Q: The target is a DUF2577 domain-containing protein from Bacillales.

Target sequence: MLDIIKKASLGAVSNTNPVAFSYGQVTGAEPLQIQVDQRFVLSGSALVLPEAVTECRIELDGRQLLIRRGLEPGDRVLLLRMQGGQSYVVLDRLVDL

Starting minibinder sequence: GDEEEARRIVSLAIRAVAAGKRGDFRGMRAALRALAEIAPEIANVFAYVRLVANNAELGDERKRERLKRKLRSKDGPEDFTFEELMDMIAELQ

Predicted structure:
């Protein structure tokens, strides 16, 4: 799956550093660090983390139930590089087929 | 402008992920269709990625295995049309 996705690589058409897909691997969780294509590591304000990829726990009958785990080292993620290349949105965690 | 379009792409992608994770597949498909209007290649890859993730979490084993076989029948997202992916997302219901 990942090799096929890399083979399909992003076909951004704009000449102005467009919004484009990129892949990353989580290398640290607290703080969150994501390595992009063996080239650089993103952290802090460079990352935009939507609620959907964060840990979600609920309380039921005095117990904590984990509904969705957060990102963990080793996870592969789909990133969307924002216009200008200064921020990346973590869109989703990749799941092997 | 280009910045407004970029924000729309991100907003629609986030909306599709959130909908898929809560099991709102009608909402997921709607967000993906809107995304395809402005960024069709991004929409195609994203539909594939989200479909794989949602299928992996299906409780119905027969449906899960059927969709997995369909997904494995081709080499990746570029080998599926957007409508094929949308039809498979509809099967998640």
């Amino acid at each position: 799956m990942l090799d096929i996705i890399k083979k399909a690589s992003l076909g951004a058409v704009s000449n102005t550093n467009p919004v484009a897909f990129s892949y990353g691997q989580v290398t640290g969780a607290e703080p969150l660090q994501i390595q992009v294509d063996q080239r650089f590591v993103l952290s802090g304000s460079a990352l935009v983390l939507p609620e959907a990829v964060t840990e979600c726990r609920i309380e039921l009958d005095g117990r904590q139930l984990l509904i969705r785990r957060g990102l963990e080292p080793g996870d592969r993620v789909l990133l969307l590089r924002m216009q200008g290349g200064q921020s990346y949105v973590v869109l989703d965690r990749l799941v092997d087929l | 402008g280009d910045e407004e379009e970029a924000r729309r792409i991100v907003s629609l992608a986030i909306r599709a992920v959130a909908a898929g994770k809560r099991g709102d597949f009608r909402g997921m498909r709607a967000a993906l269709r809107a995304l395809a209007e402005i960024a069709p290649e991004i929409a195609n890859v994203f539909a594939y990625v989200r479909l794989v993730a949602n299928n992996a979490e299906l409780g119905d084993e027969r449906k899960r295995e059927r969709l997995k076989r369909k997904l494995r029948s081709k080499d990746g997202p570029e080998d599926f049309t957007f409508e094929e992916l949308m039809d498979m997302i509809a099967e998640l219901q």

Every structure and binding effect here is computed rather than measured. Is the binder substitution R50→K good or bad for binding?

A: Bad, by prediction, so the starting design remains the baseline. R50, in the binder's third helix, forms a salt bridge with target D92, and the lysine mutant cannot be placed reliably. Since lysine keeps the charge, arginine's reach or hydrogen-bonding geometry may matter.

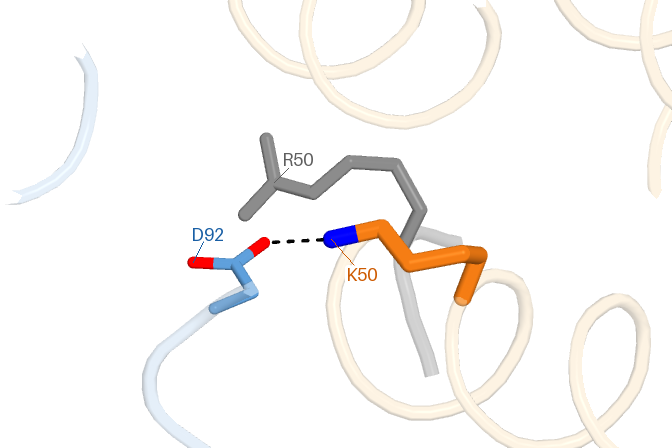
R50→K beside target D92, with the old side chain gray, the new one orange and target residues blue. The close-ups each come from a single predicted structure, whose polar contacts are dashed; the text counts only contacts that most of the models share.

Q: Does K21→W improve or worsen binding?

A: Neither; it looks neutral in the prediction, and the baseline stays. K21, in the first helix, rests against target A52 and hydrogen-bonds to its backbone. Tryptophan leans on target I67 instead, which may compensate for the lost bond.

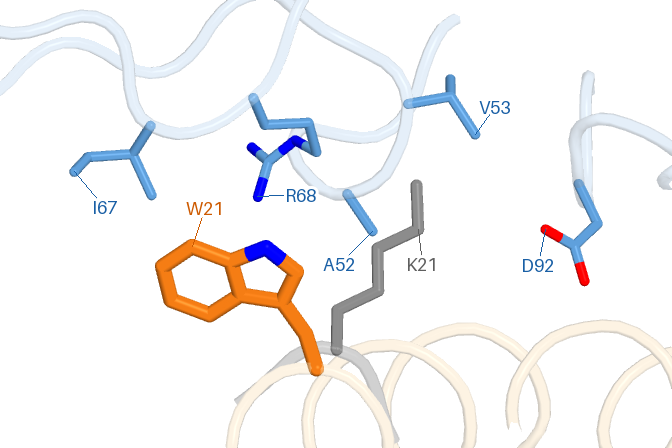
K21→W with target A52, I67 and R68.

Q: Would a mutant with V45→M and P77→V be preferred over the baseline?

A: No, the baseline is predicted to bind far better. V45, in the third helix, sits against target F21, while the binder's loop residue P77 only grazes target I4. The mutant has no dependable bound model. Methionine might crowd F21, or losing proline might alter the loop, but these effects cannot be separated.

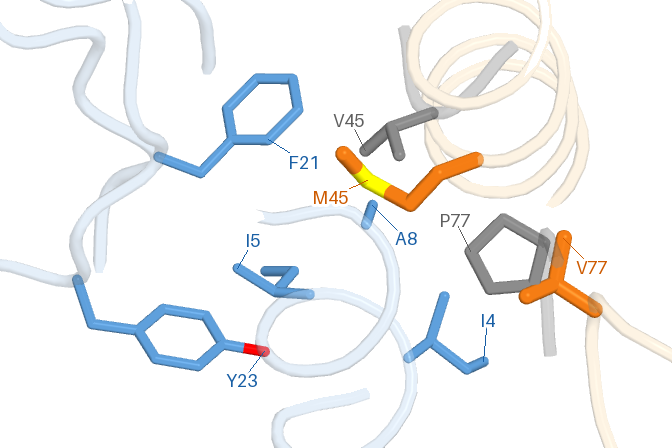
V45→M and P77→V with target I4, F21 and Y23.

Q: Does the R50→H mutant hold the target more tightly?

A: Seemingly not; its predicted grip loosens greatly, and it is set aside. Its position on the target is uncertain, but histidine, shorter than arginine and mostly uncharged, is probably a poor partner for target D92.

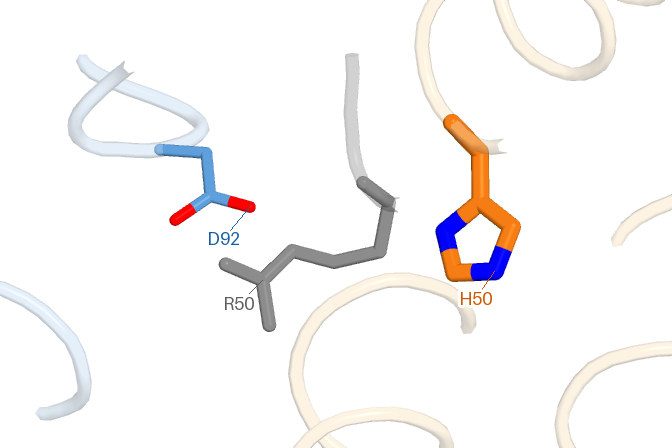
R50→H beside target D92.

Q: Suppose I9→R, I14→Q and R50→L go in together. What happens to binding?

A: It is predicted to weaken sharply, so none is kept. In the first helix, I9 meets target V19 and I14 meets target P50. Both nonpolar side chains become polar, while leucine cannot form the salt bridge to target D92. Any of these could contribute, and no clear complex emerges to say which.

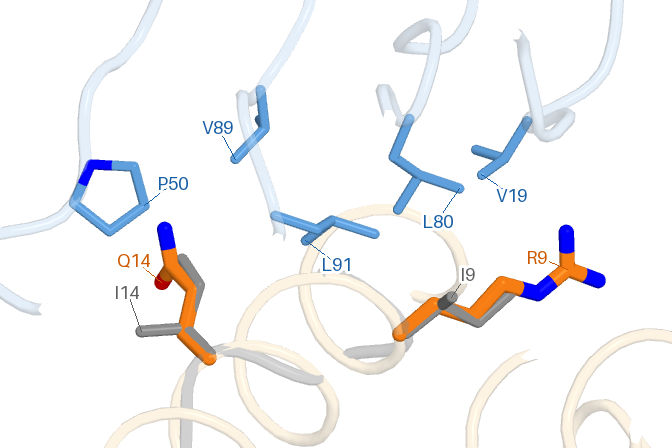
I9→R and I14→Q, overlaid on the baseline's pose, with target V19, P50 and L91.

Q: Good or bad for binding: D2→K, V10→L and R50→K?

A: Very bad in the prediction, which finds no settled placement; the baseline stands. In the first helix, D2 just brushes target Q83, and V10 nestles against target M82 and V89. The drop exceeds that of R50→K alone, suggesting a further cost from the bulkier leucine, the charge reversal or both.

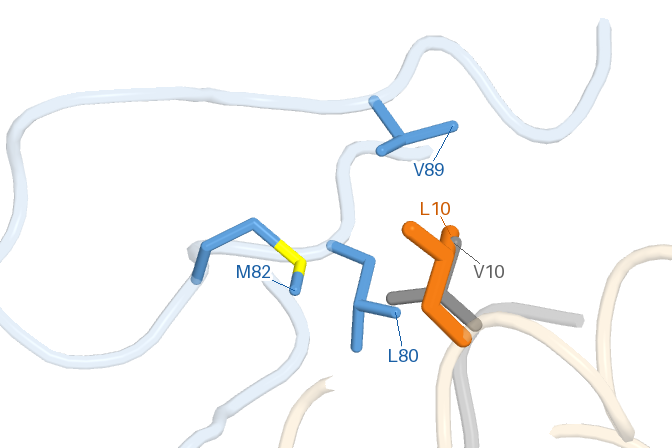
V10→L with target L80, M82 and V89.

Q: Do A6→G, L71→K and E78→S together improve or worsen binding?

A: They greatly worsen predicted binding and are dropped. A6 in the first helix lightly touches target V19 and Q83, loop residue E78 skims target K7, and L71 in the fourth helix lies against target L97. The mutant's pose is unresolved, but lysine may spoil that hydrophobic contact, and glycine may loosen its helix.

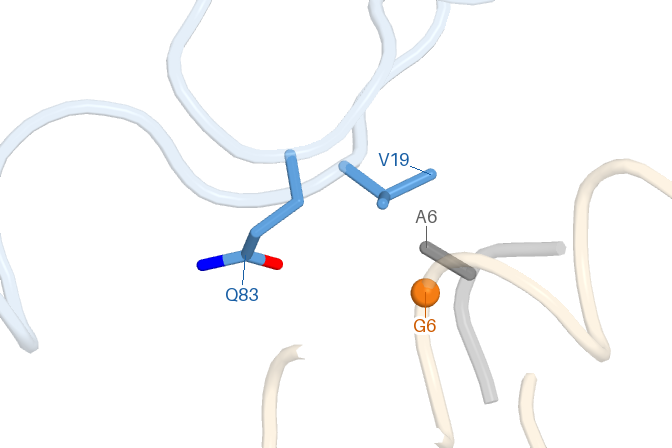
A6→G with target V19 and Q83.

Q: Would V52→K be preferred over the baseline for engaging the target?

A: No, the baseline is expected to bind better and stays. V52, in the third helix, contacts target V95 and L97. With lysine there is no trustworthy pose, so a plausible but unconfirmed reading is that this design gives up nonpolar packing without enough in return.

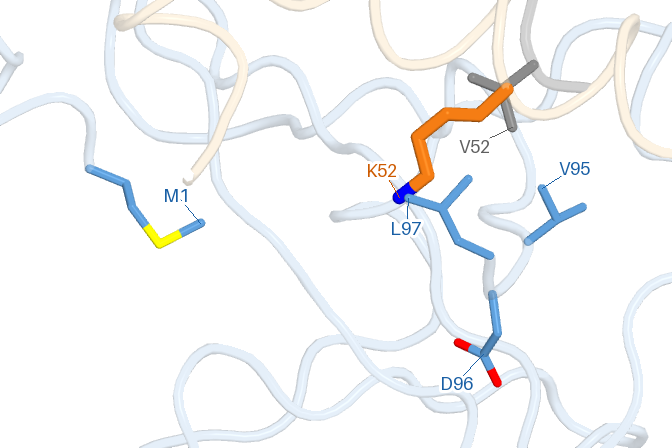
V52→K with target V95, D96 and L97.

Q: Does the R72→Y mutant grip the target more firmly?

A: Seemingly not; its modelled grip is much looser, so arginine stays. From the fourth helix, R72 lies along target L97 and hydrogen-bonds to its backbone. A rigid ring may be unable to do both, though the mutant's placement is too uncertain to show this.

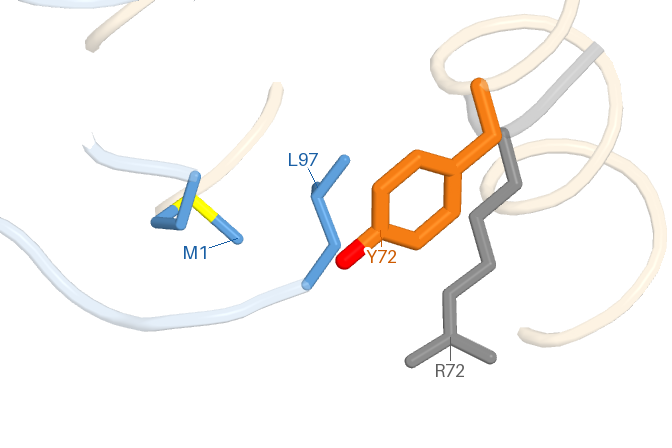
R72→Y with target M1 and L97.

Q: Suppose the binder takes K21→M and E78→W. What happens to binding?

A: It is expected to weaken greatly, and neither is kept. Methionine cannot make lysine's hydrogen bond to target A52, and tryptophan replaces a glutamate that only skims target K7. Since K21→W loses that bond harmlessly, suspicion leans toward E78→W, but neither substitution is isolated and no reliable complex is available.

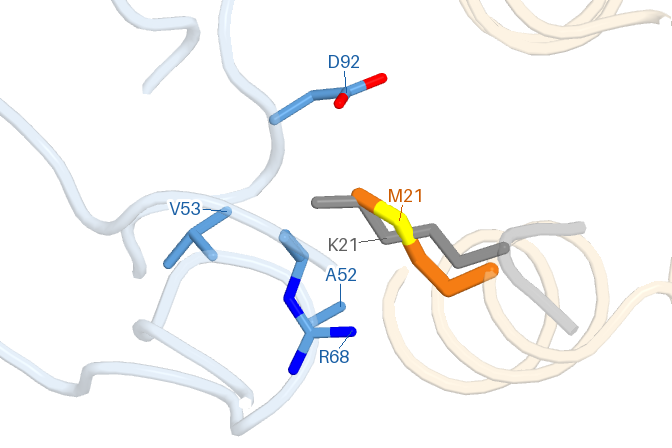
K21→M with target A52, R68 and D92.

Q: Good or bad for binding: K21→A, V52→K and R72→T?

A: Bad, as predicted against the baseline, which stays. The original side chains contact target A52, V95 and L97, and the mutant finds no convincing pose. V52→K alone gives a similar decline, so the part played by the other two is unclear.

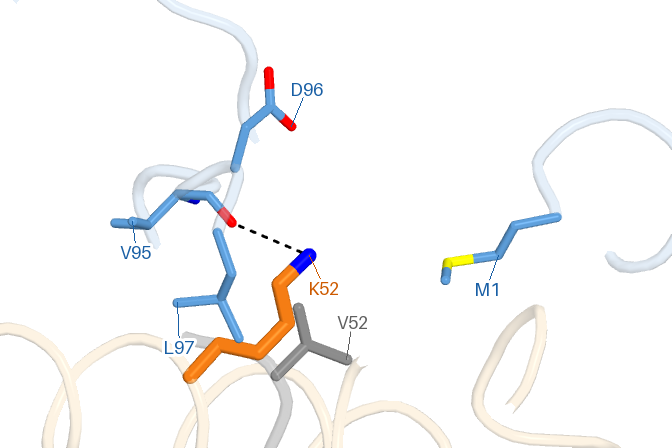
V52→K with target M1, V95 and L97.

Q: Can you tell me whether V49→H improves or worsens binding?

A: It improves predicted binding greatly, and this mutant becomes the baseline. V49, in the third helix, touches target L78 and L94. Histidine keeps the L94 contact and trades L78 for target Y23, both resting against it and hydrogen-bonding to it. A polar ring probably suits this spot because tyrosine offers both an aromatic face and a hydroxyl.

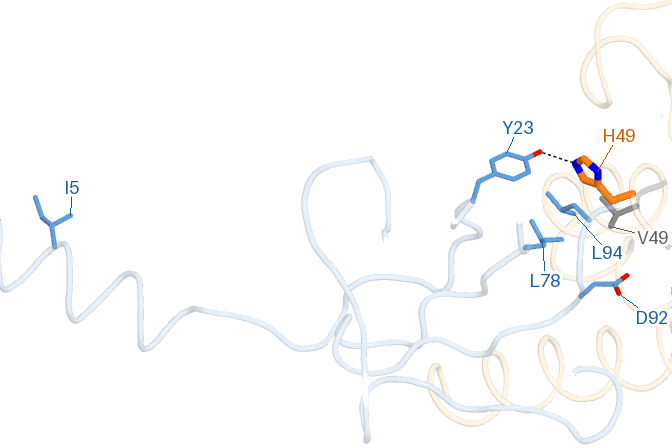
V49→H with target Y23, L78 and L94.

Q: Would adding V52→E be preferred over this baseline?

A: No, the baseline is modelled as binding far better and is retained. Valine here touches target L97, and glutamate reaches both V95 and L97. However, binder I9, V10 and V17 lose their respective contacts with target V19, M82 and D92. A negative charge may sit badly near the target's D96 and chain end, disturbing the wider fit.

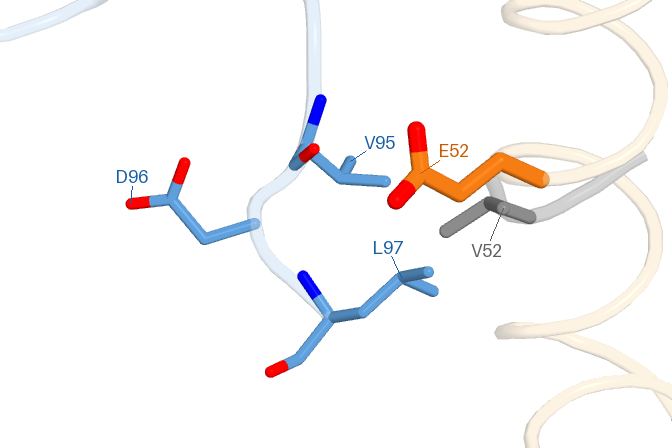
V52→E with target V95, D96 and L97.

Q: Does the I14→Y mutant hold on more tightly?

A: Seemingly not; its computed grip stays similar, so isoleucine remains. Tyrosine keeps the contact with target P50 and adds target A52 and L91. But the binder shifts, and while its A6 reaches target M82, its V10 leaves target M82 and V89 and its V17 leaves target D92. The gains and losses may cancel.

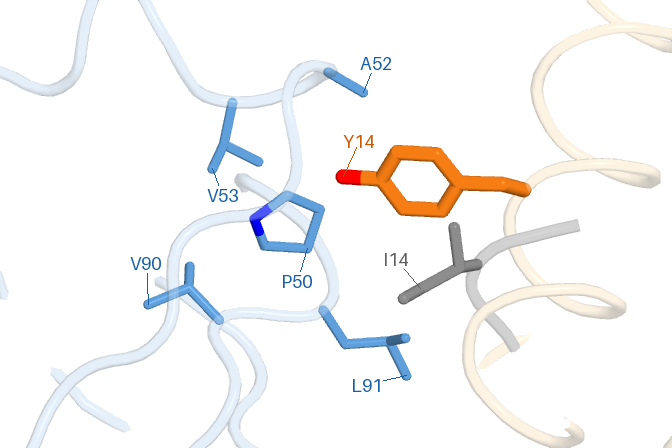
I14→Y with target P50, A52 and L91.

Q: Suppose V17→W and F46→V are introduced. What happens to binding?

A: It likely improves, according to the prediction, and both enter the baseline. In the first helix, V17 touches target D92; tryptophan adds a hydrogen bond to it and contact with target L91. In the third helix, F46 covers target L78, L91 and D92, whereas valine hardly reaches L91. The smaller residue may make room for the larger, though neither is tested alone.

Elsewhere, binder E5 and A6 gain target P18, and A6 gains target M82. Binder I14 leaves target P50, K21 loses its hydrogen bond to target A52, and R50 loses its salt bridge to target D92.

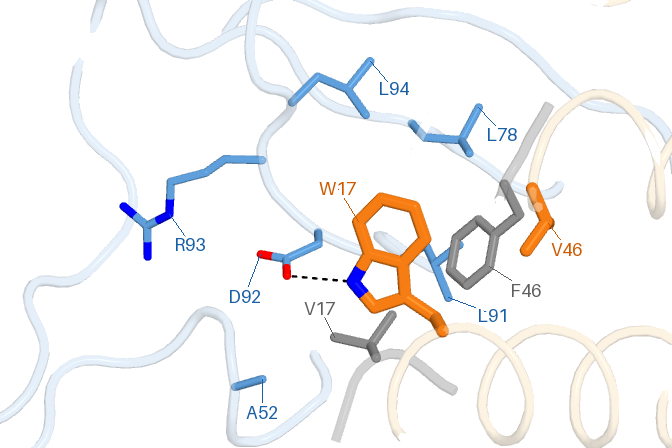
V17→W and F46→V with target L78, L91 and D92.

Q: Good or bad for binding: G1→S, W17→V and V52→K?

A: Good, in the prediction, and all three are carried forward. Position 1, at the binder's tip, has no lasting target contact either way. Restoring V17 gives up the hydrogen bond to target D92 but still touches target L91 and D92. K52 keeps valine's contact with target L97 and adds a hydrogen bond to the backbone of target V95.

Binder A13, I14 and K21 regain their original contacts, while V10 leaves target V19 and L80 and K21 loses a salt bridge to target D92. V52→K is unfavorable in the starting design, so its effect may depend on its surroundings, but no single substitution can take the credit.

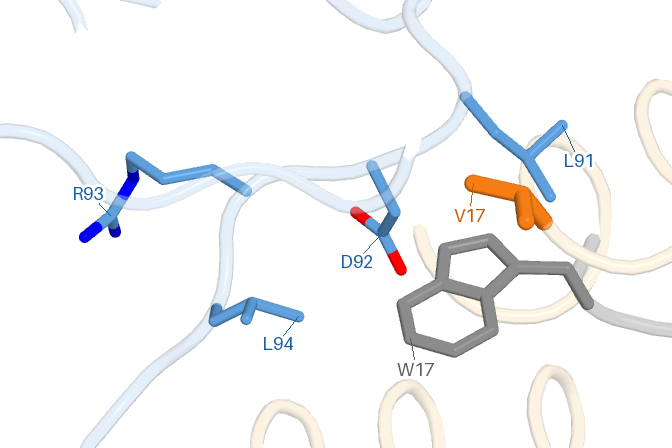
W17→V with target L91 and D92.

Q: Do V17→R and H49→I improve or worsen binding?

A: They worsen predicted binding severely, leaving the baseline unchanged. V17 touches target L91 and D92, and H49 engages target Y23 and L94; the mutant cannot be positioned with confidence. Isoleucine's inability to hydrogen-bond to Y23 is a likely cost, although a long, charged arginine beside L91 could also contribute.

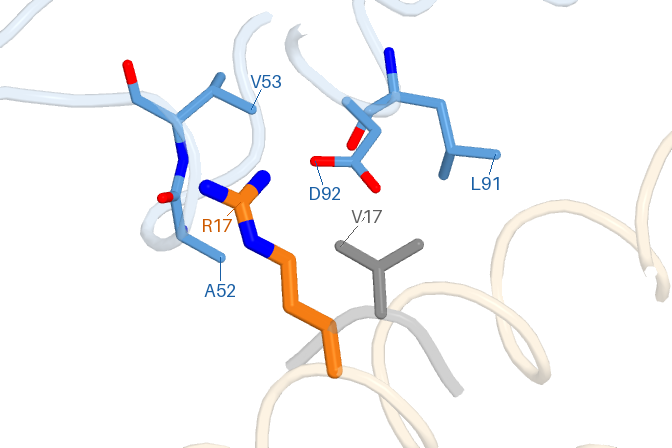
V17→R, overlaid on the baseline's pose, with target A52, L91 and D92.

Q: Which design comes out best overall?

A: The one that differs from the start by G1→S, F46→V, V49→H and V52→K. It is predicted to bind far better than the starting design, and its interface is modelled with confidence.

Its sequence: SDEEEARRIVSLAIRAVAAGKRGDFRGMRAALRALAEIAPEIANVVAYHRLKANNAELGDERKRERLKRKLRSKDGPEDFTFEELMDMIAELQ

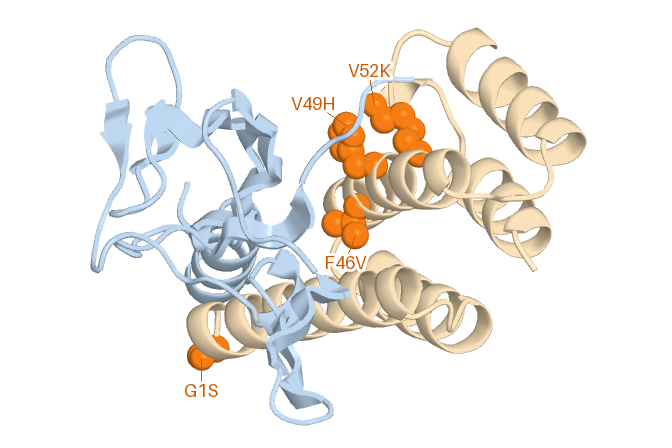
The whole final complex, with the target pale blue, the binder pale orange and side chains that differ from the start as orange spheres.

Q: What does this target want from a binder?

A: The predictions favor a broad nonpolar surface with well-placed polar bonds. On the binder's first helix, I9, V10, A13, I14 and V17 cover target V19, P50, V89 and L91. On the third, I42 and V45 meet target F21, and on the fourth, L71 meets target L97.

The clearest preference is for histidine at binder position 49, bonded to target Y23. Arginine is favored at 72, for the backbone of target L97, and at 50, whose salt bridge to target D92 is present in the best design. Lysine at 52 can reach the backbone of target V95, but is favored only in a combination that includes H49 and V46. Positions 14 and 21 tolerate the aromatic residues tried, without gain.

The predictions argue against glutamate at 52, lysine or histidine at 50 and tyrosine at 72. Less directly, since the evidence comes from combined substitutions, they also discourage charged or polar side chains at the nonpolar positions 9, 14, 17 and 71.